Mutations in a minibinder against a Fournierella DUF5655 domain-containing protein

A tyrosine set between two prolines in a loop marked the binding site on the target, a DUF5655 domain-containing protein from Fournierella. The site also took in several strands and two loops bearing basic residues. All structures and binding outcomes described here were computed, and none was measured.

Target sequence: MPRKEAGTMNGDALCFFDGKPEELALYEALEARIFSEIENVRLKVSKSQISFYSRRLFACVSFLRARRKAELPAHYIVLTLGLDRPLDTPRAAVVTEPYPNRWTHHFVLSRKEEIDDELMGWVKQAAVFAAVK

Starting binder, 86 residues: QSLEEFIREFFRGLYELETARRFVEEHGPEIIRLLNNGRSDEAARRLIELAAQRPEVAEFLERFVIEAGGSAEEFLSLIEMFLEFQ

Backbone model:
Amino acid sequence: MPRKEAGTMNGDALCFFDGKPEELALYEALEARIFSEIENVRLKVSKSQISFYSRRLFACVSFLRARRKAELPAHYIVLTLGLDRPLDTPRAAVVTEPYPNRWTHHFVLSRKEEIDDELMGWVKQAAVFAAVK
Amino acid sequence: QSLEEFIREFFRGLYELETARRFVEEHGPEIIRLLNNGRSDEAARRLIELAAQRPEVAEFLERFVIEAGGSAEEFLSLIEMFLEFQ
């Protein structure tokens, strides 16, 4: 399982974004905030997603087509967060309850400004929920 | 039909339909392991083979591909997300 070290990008994460420099730039901004603001974070890169853990998974990044093709930006990433309740926000493109009291939220991100304190507040809530569930 | 709607239907189906949930929990790890070891064609074939044993799953996968324009790999990514967020 690949691990990020301080000051270097995970090689598998770079391969995940091969040919996708705009998406990589979005991801790097998001990753930096996650590692800065959540304690004891590690990540795992799979074929379809980059998963973030403390003890348990709290977030993942993918290219999930979470909106109609005409509504997707040309370059985007999707941040998926697990919470114990649904968020009432237009920023969440899709909200589902795949398991009782487990709510996933898919955020389509296409600009670095969308990686803001509000979004990171939800990421922190997801990390807290993952720690106690 | 949009992939957004099928994402909702996929996860709602797992919540409401025990057969689909059992399929993903029982077979998902094997299929995802193939996918993550660079054996995507084998993962897709295995998914289709196992889904054929359960008409509800086979029908849902067929609608996903035909109506939403999704690929087997996109379907597998939804399975992986479900398994990871448990």

Each variant was made from the running best, initially the starting binder. Residues belong to the binder unless labelled as the target's.

(1) The S40Q/E74S/F85T variant's predicted affinity decreased sharply, and no reliable pose emerged. F85, in helix 5, had packed against target L57, A59, C60, T80, L81 and G82. E74 had formed a salt bridge with target R65, while S40 only grazed target K47. Losing the large ring was a plausible cause, although the mutations were not separated.

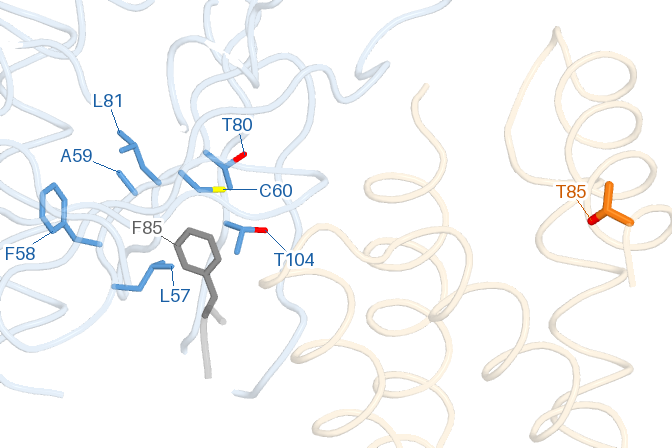
F85T overlaid on the earlier pose near target L57, A59, C60 and T80, with the old side chain gray, the new one orange and target residues blue. These views use one predicted model apiece and draw its polar contacts as dashes; only those that persist from model to model count as bonds in the text.

(2) The effect of F82Y on predicted binding was strongly negative. F82, in helix 5, had rested on target P98 and Y99, and the variant could not be placed with confidence. The added hydroxyl may have lacked room or a hydrogen-bond partner.

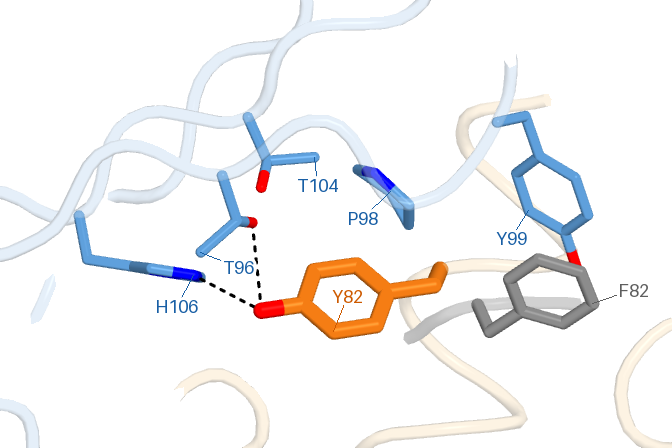
F82Y beside target T96, P98, Y99, T104 and H106.

(3) In comparison to the running best, the binder carrying L3G and M81R showed a large loss of predicted affinity and had no dependable pose. L3 had contacted target R65, and M81 target C60. Glycine could have destabilized helix 1, and arginine could have buried a charge against the target's strands.

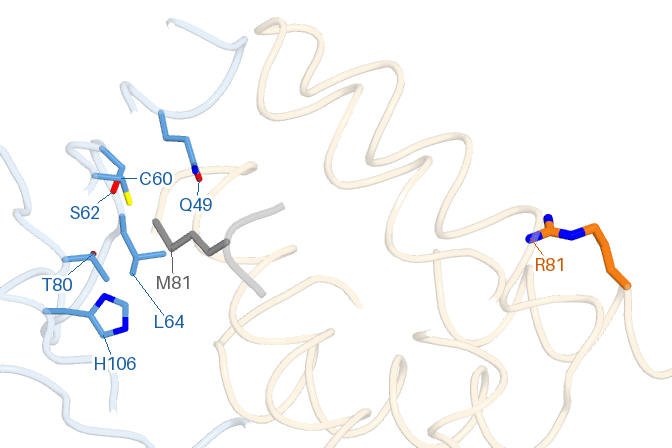
M81R overlaid on the earlier pose near target Q49, C60, L64 and H106.

(4) As a variant of the running best, R21N was predicted to be a much weaker binder, with an uncertain pose. R21 had reached from helix 2 to target Y99. Arginine can lie along an aromatic ring, and asparagine was perhaps too short to do so or less suited to the helix.

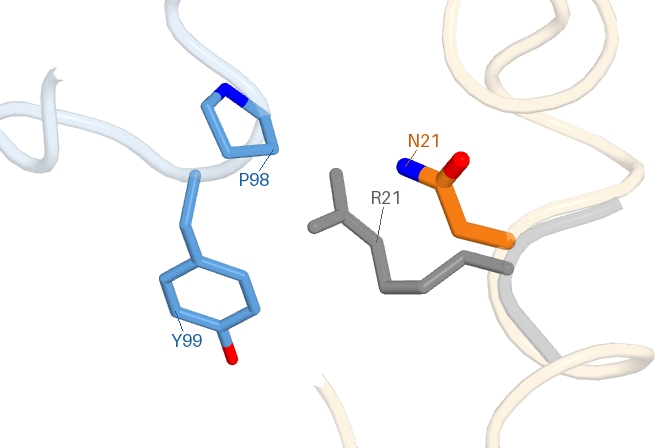
R21N overlaid on the earlier pose near target P98 and Y99.

(5) The M81Y variant's computed affinity fell steeply. Flexible M81, in helix 5, had fitted against target C60, whereas tyrosine gave no trustworthy complex. The space probably could not accept a rigid, bulky ring.

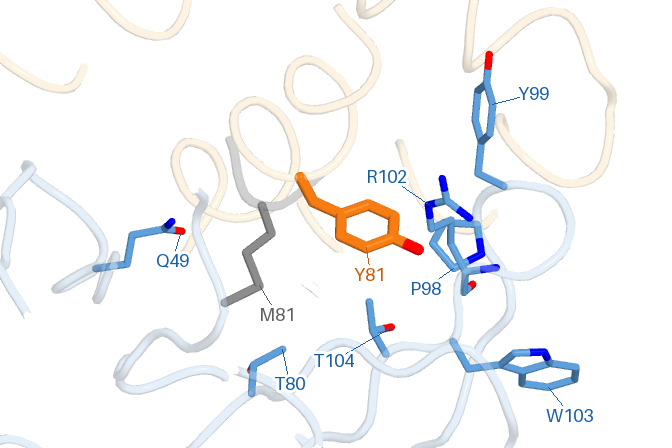
M81Y overlaid on the earlier pose near target Q49, T80, Y99 and T104.

(6) The effect of F11I on modelled binding was markedly negative, leaving the pose unresolved. F11, in helix 1, had covered target T96 and P98. Isoleucine is also hydrophobic, which suggested that the ring's shape or reach mattered.

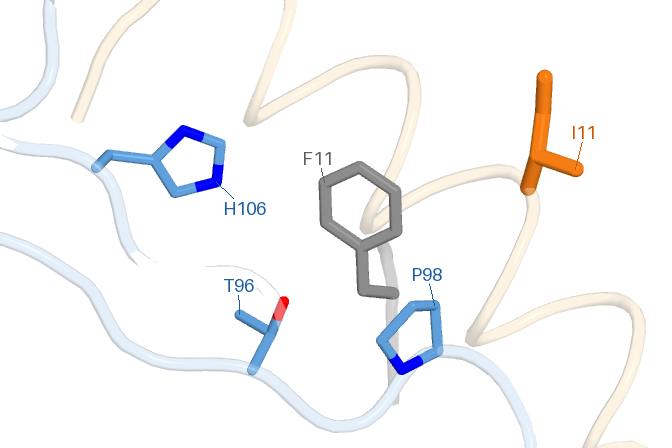
F11I overlaid on the earlier pose near target T96, P98 and H106.

(7) Compared with the running best, the binder carrying L3I, E4M and L35F showed a gain in predicted affinity, and all three mutations were kept. I3 still contacted target R65, although S2 left target R68. M4 retained target A66 and V94, added target R67 and removed a negative charge near target E71. F35, in helix 2, extended its packing from target K47 to S48 as well. Reduced repulsion and broader packing may both have contributed.

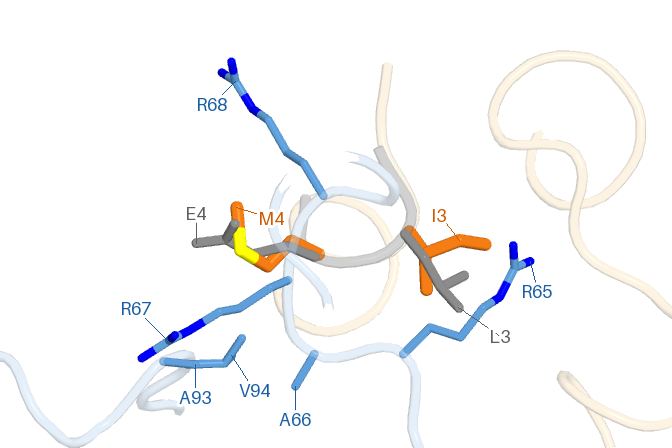
E4M and L3I beside target R65, A66, R67 and V94.

(8) As a variant of the new running best, F85H was a far weaker binder in the prediction and lacked a credible pose. F85 had occupied the patch around target L57, A59 and C60. Histidine, like the earlier threonine, is smaller and more polar, so this patch appeared to need a large nonpolar group.

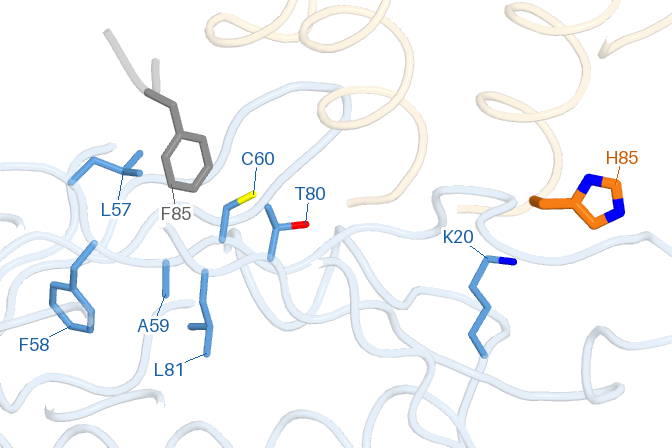
F85H overlaid on the earlier pose near target L57, A59, C60 and T80.

(9) The F11L variant's predicted affinity decreased. L11 touched target T96 but no longer P98, and Y15 lost target P100, while R8 gained packing on target V94. Leucine cost less than isoleucine had in the starting binder, but apparently could not replace the flat ring.

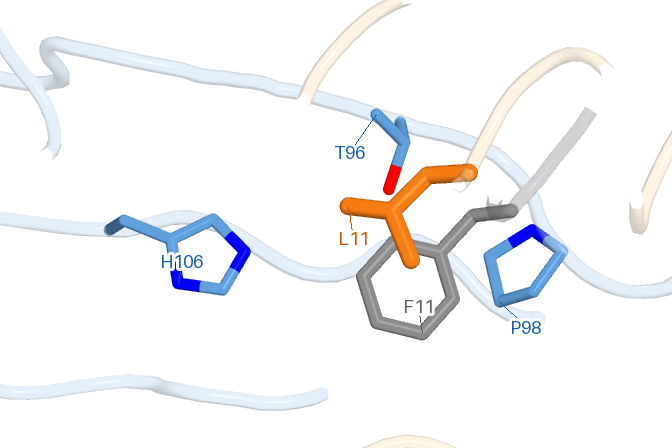
F11L beside target T96, P98 and H106.

(10) The combined effect of F35H, E74I and Q86N on computed binding was negative. H35 kept target K47 and hydrogen-bonded to target S48. N86, at the C terminus, traded a hydrogen bond with target Y99 for contacts with target R102. I74 lost the salt bridge to target R65, which may have outweighed the new contacts, although no mutation was tested alone.

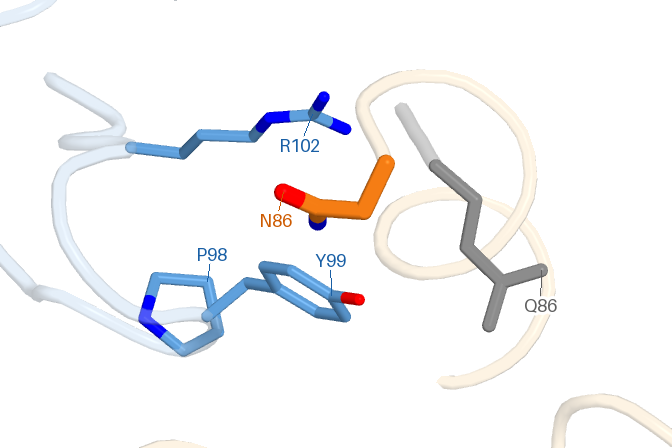
Q86N beside target P98, Y99 and R102.

(11) Relative to the running best, the binder carrying I31L gained predicted affinity and was carried forward. Neither side chain at this helix 2 position made steady contact with the target. F85 picked up target L81, but had also done so in the preceding variant, so the contacts did not clearly explain the gain.

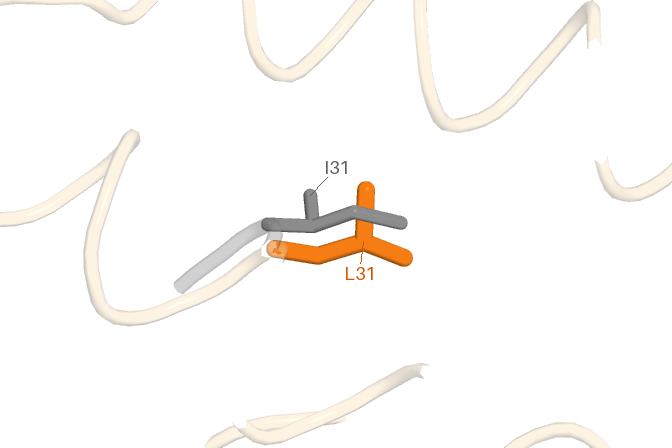
I31L, with no target residue close enough to be drawn.

(12) As a variant of the running best, F82M/Q86L was predicted to bind more weakly. M82 kept target Y99 but lost target P98, and L86 packed on target Y99 without glutamine's hydrogen bond. Either loss could have mattered, and the first fitted the general tendency of aromatic rings to stack on proline.

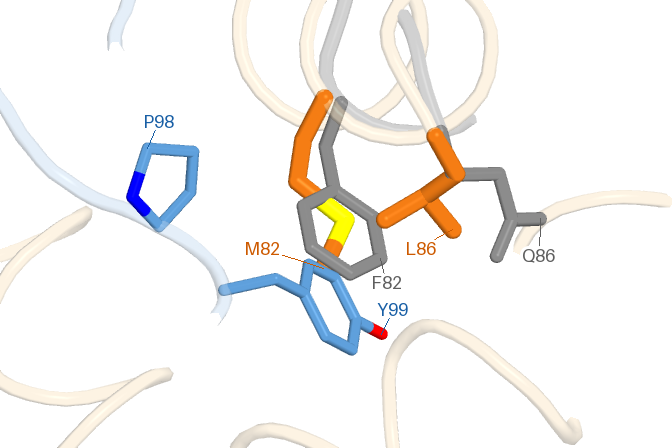
Q86L and F82M beside target P98 and Y99.

(13) The F11L/S77N/E80K variant's modelled affinity dropped greatly. E80, in helix 5, had hydrogen-bonded to target S46 and S48 and packed on target Q49; K80 kept only the S46 bond. N77 bonded to target S48, which S77 had merely brushed, and E73 paired with target K47, but N36 lost its hold on that loop and I7 left target L64. L11 retained target T96 and P98 this time. F11L alone had been less costly, suggesting a further penalty, possibly from the charge reversal.

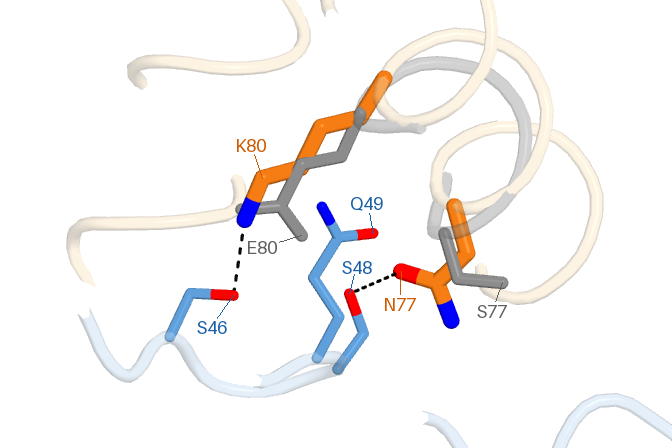
E80K and S77N beside target S46, S48 and Q49.

(14) The effect of I66T with M81I on predicted binding was positive, and both were retained. Position 66, in helix 4, had no steady target contact before or after. I81 gave up methionine's packing on target C60 and only skimmed target Q49, L64, T104 and H106. Elsewhere, E5 formed a salt bridge with target R68, and backbone hydrogen bonds linked Y15 to target P98 and Q86 to target K133. The binder may have settled more favorably, through either mutation or both.

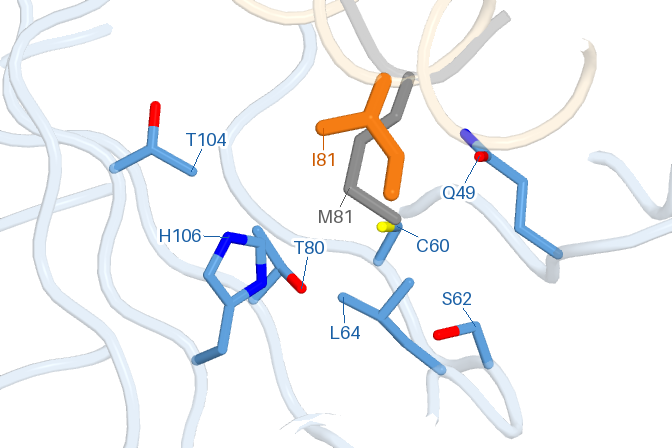
M81I beside target Q49, C60, L64, T104 and H106.

(15) In comparison to the running best, the binder carrying R8W and G69R lost predicted affinity. W8, in helix 1, packed on target V95 and T96, whereas arginine had made only glancing contacts. R69, in a loop, preserved the backbone hydrogen bond to target R65. Despite added packing elsewhere, the E5 salt bridge and Y15 backbone bond disappeared, so the larger side chains may have shifted helix 1.

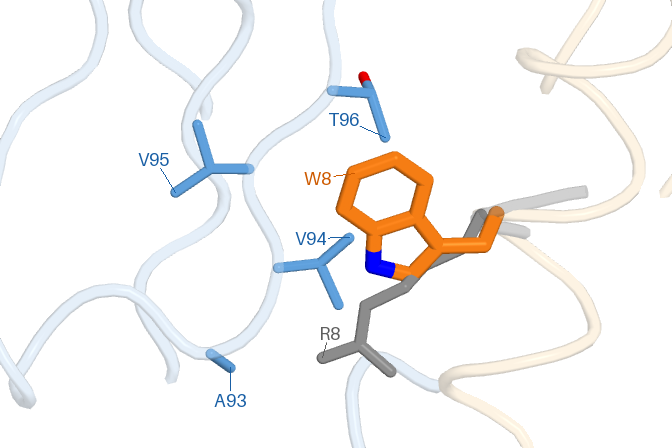
R8W beside target A93, V94, V95 and T96.

(16) As a variant of the running best, F11Y was computed to be a weaker binder. Y11 still packed on target T96 and P98, but Y15 lost its backbone bond to that proline. The extra hydroxyl perhaps disturbed the fit against the loop.

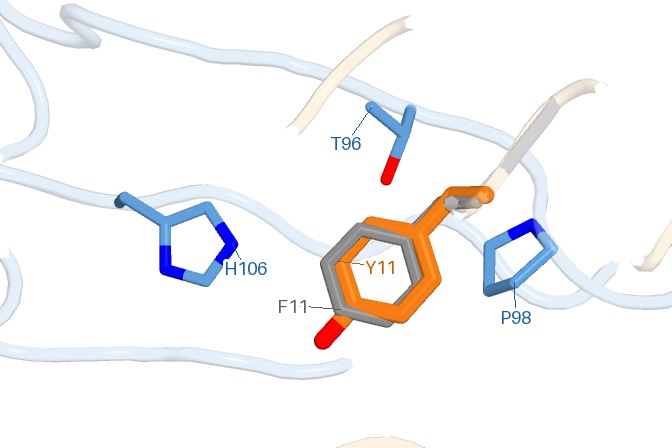
F11Y beside target T96, P98 and H106.

The best design overall was variant 14, which carried L3I, E4M, I31L, L35F, I66T and M81I. It was predicted to bind far better than the starting binder, and its interface was modelled with confidence.

Final binder: QSIMEFIREFFRGLYELETARRFVEEHGPELIRLFNNGRSDEAARRLIELAAQRPEVAEFLERFVTEAGGSAEEFLSLIEIFLEFQ

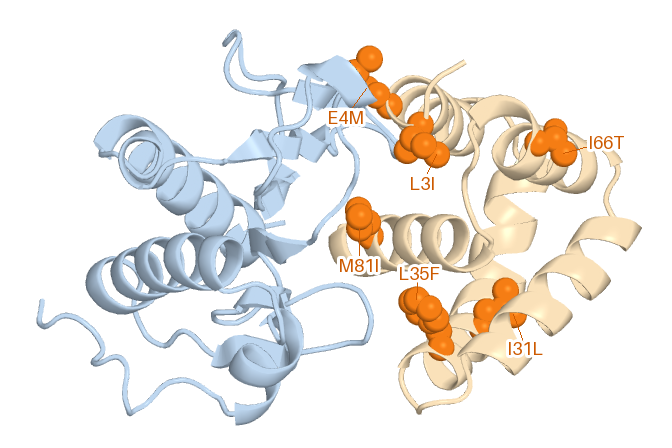
The final complex, with the target pale blue, the binder pale orange and side chains that differ from the start as orange spheres.

The predictions favored three phenylalanines: F85 on the patch around target L57, A59, C60 and T80, and F11 and F82 against target P98. Every variant replacing one of them fared worse, even with tyrosine at 11 or 82. Y15, never mutated, lay along target E97 to P100. Polar contacts surrounded this packing, with E74 at target R65, E80 and N36 at the target's S46 loop, and E84 at target K44, S51 and Y53. Their individual value remained uncertain, because E74 and E80 were changed only in combinations, and N36 and E84 not at all.

The predictions also favored hydrophobic I3, M4 and F35 as a group, I81 together with T66, and L31 away from the interface. They argued against smaller polar residues at 85, aliphatic residues at 11, tyrosine at 81 and asparagine at 21. On the evidence of combined mutations only, they also disfavored a positive charge at 80 or 81 and added bulk at 8 and 69.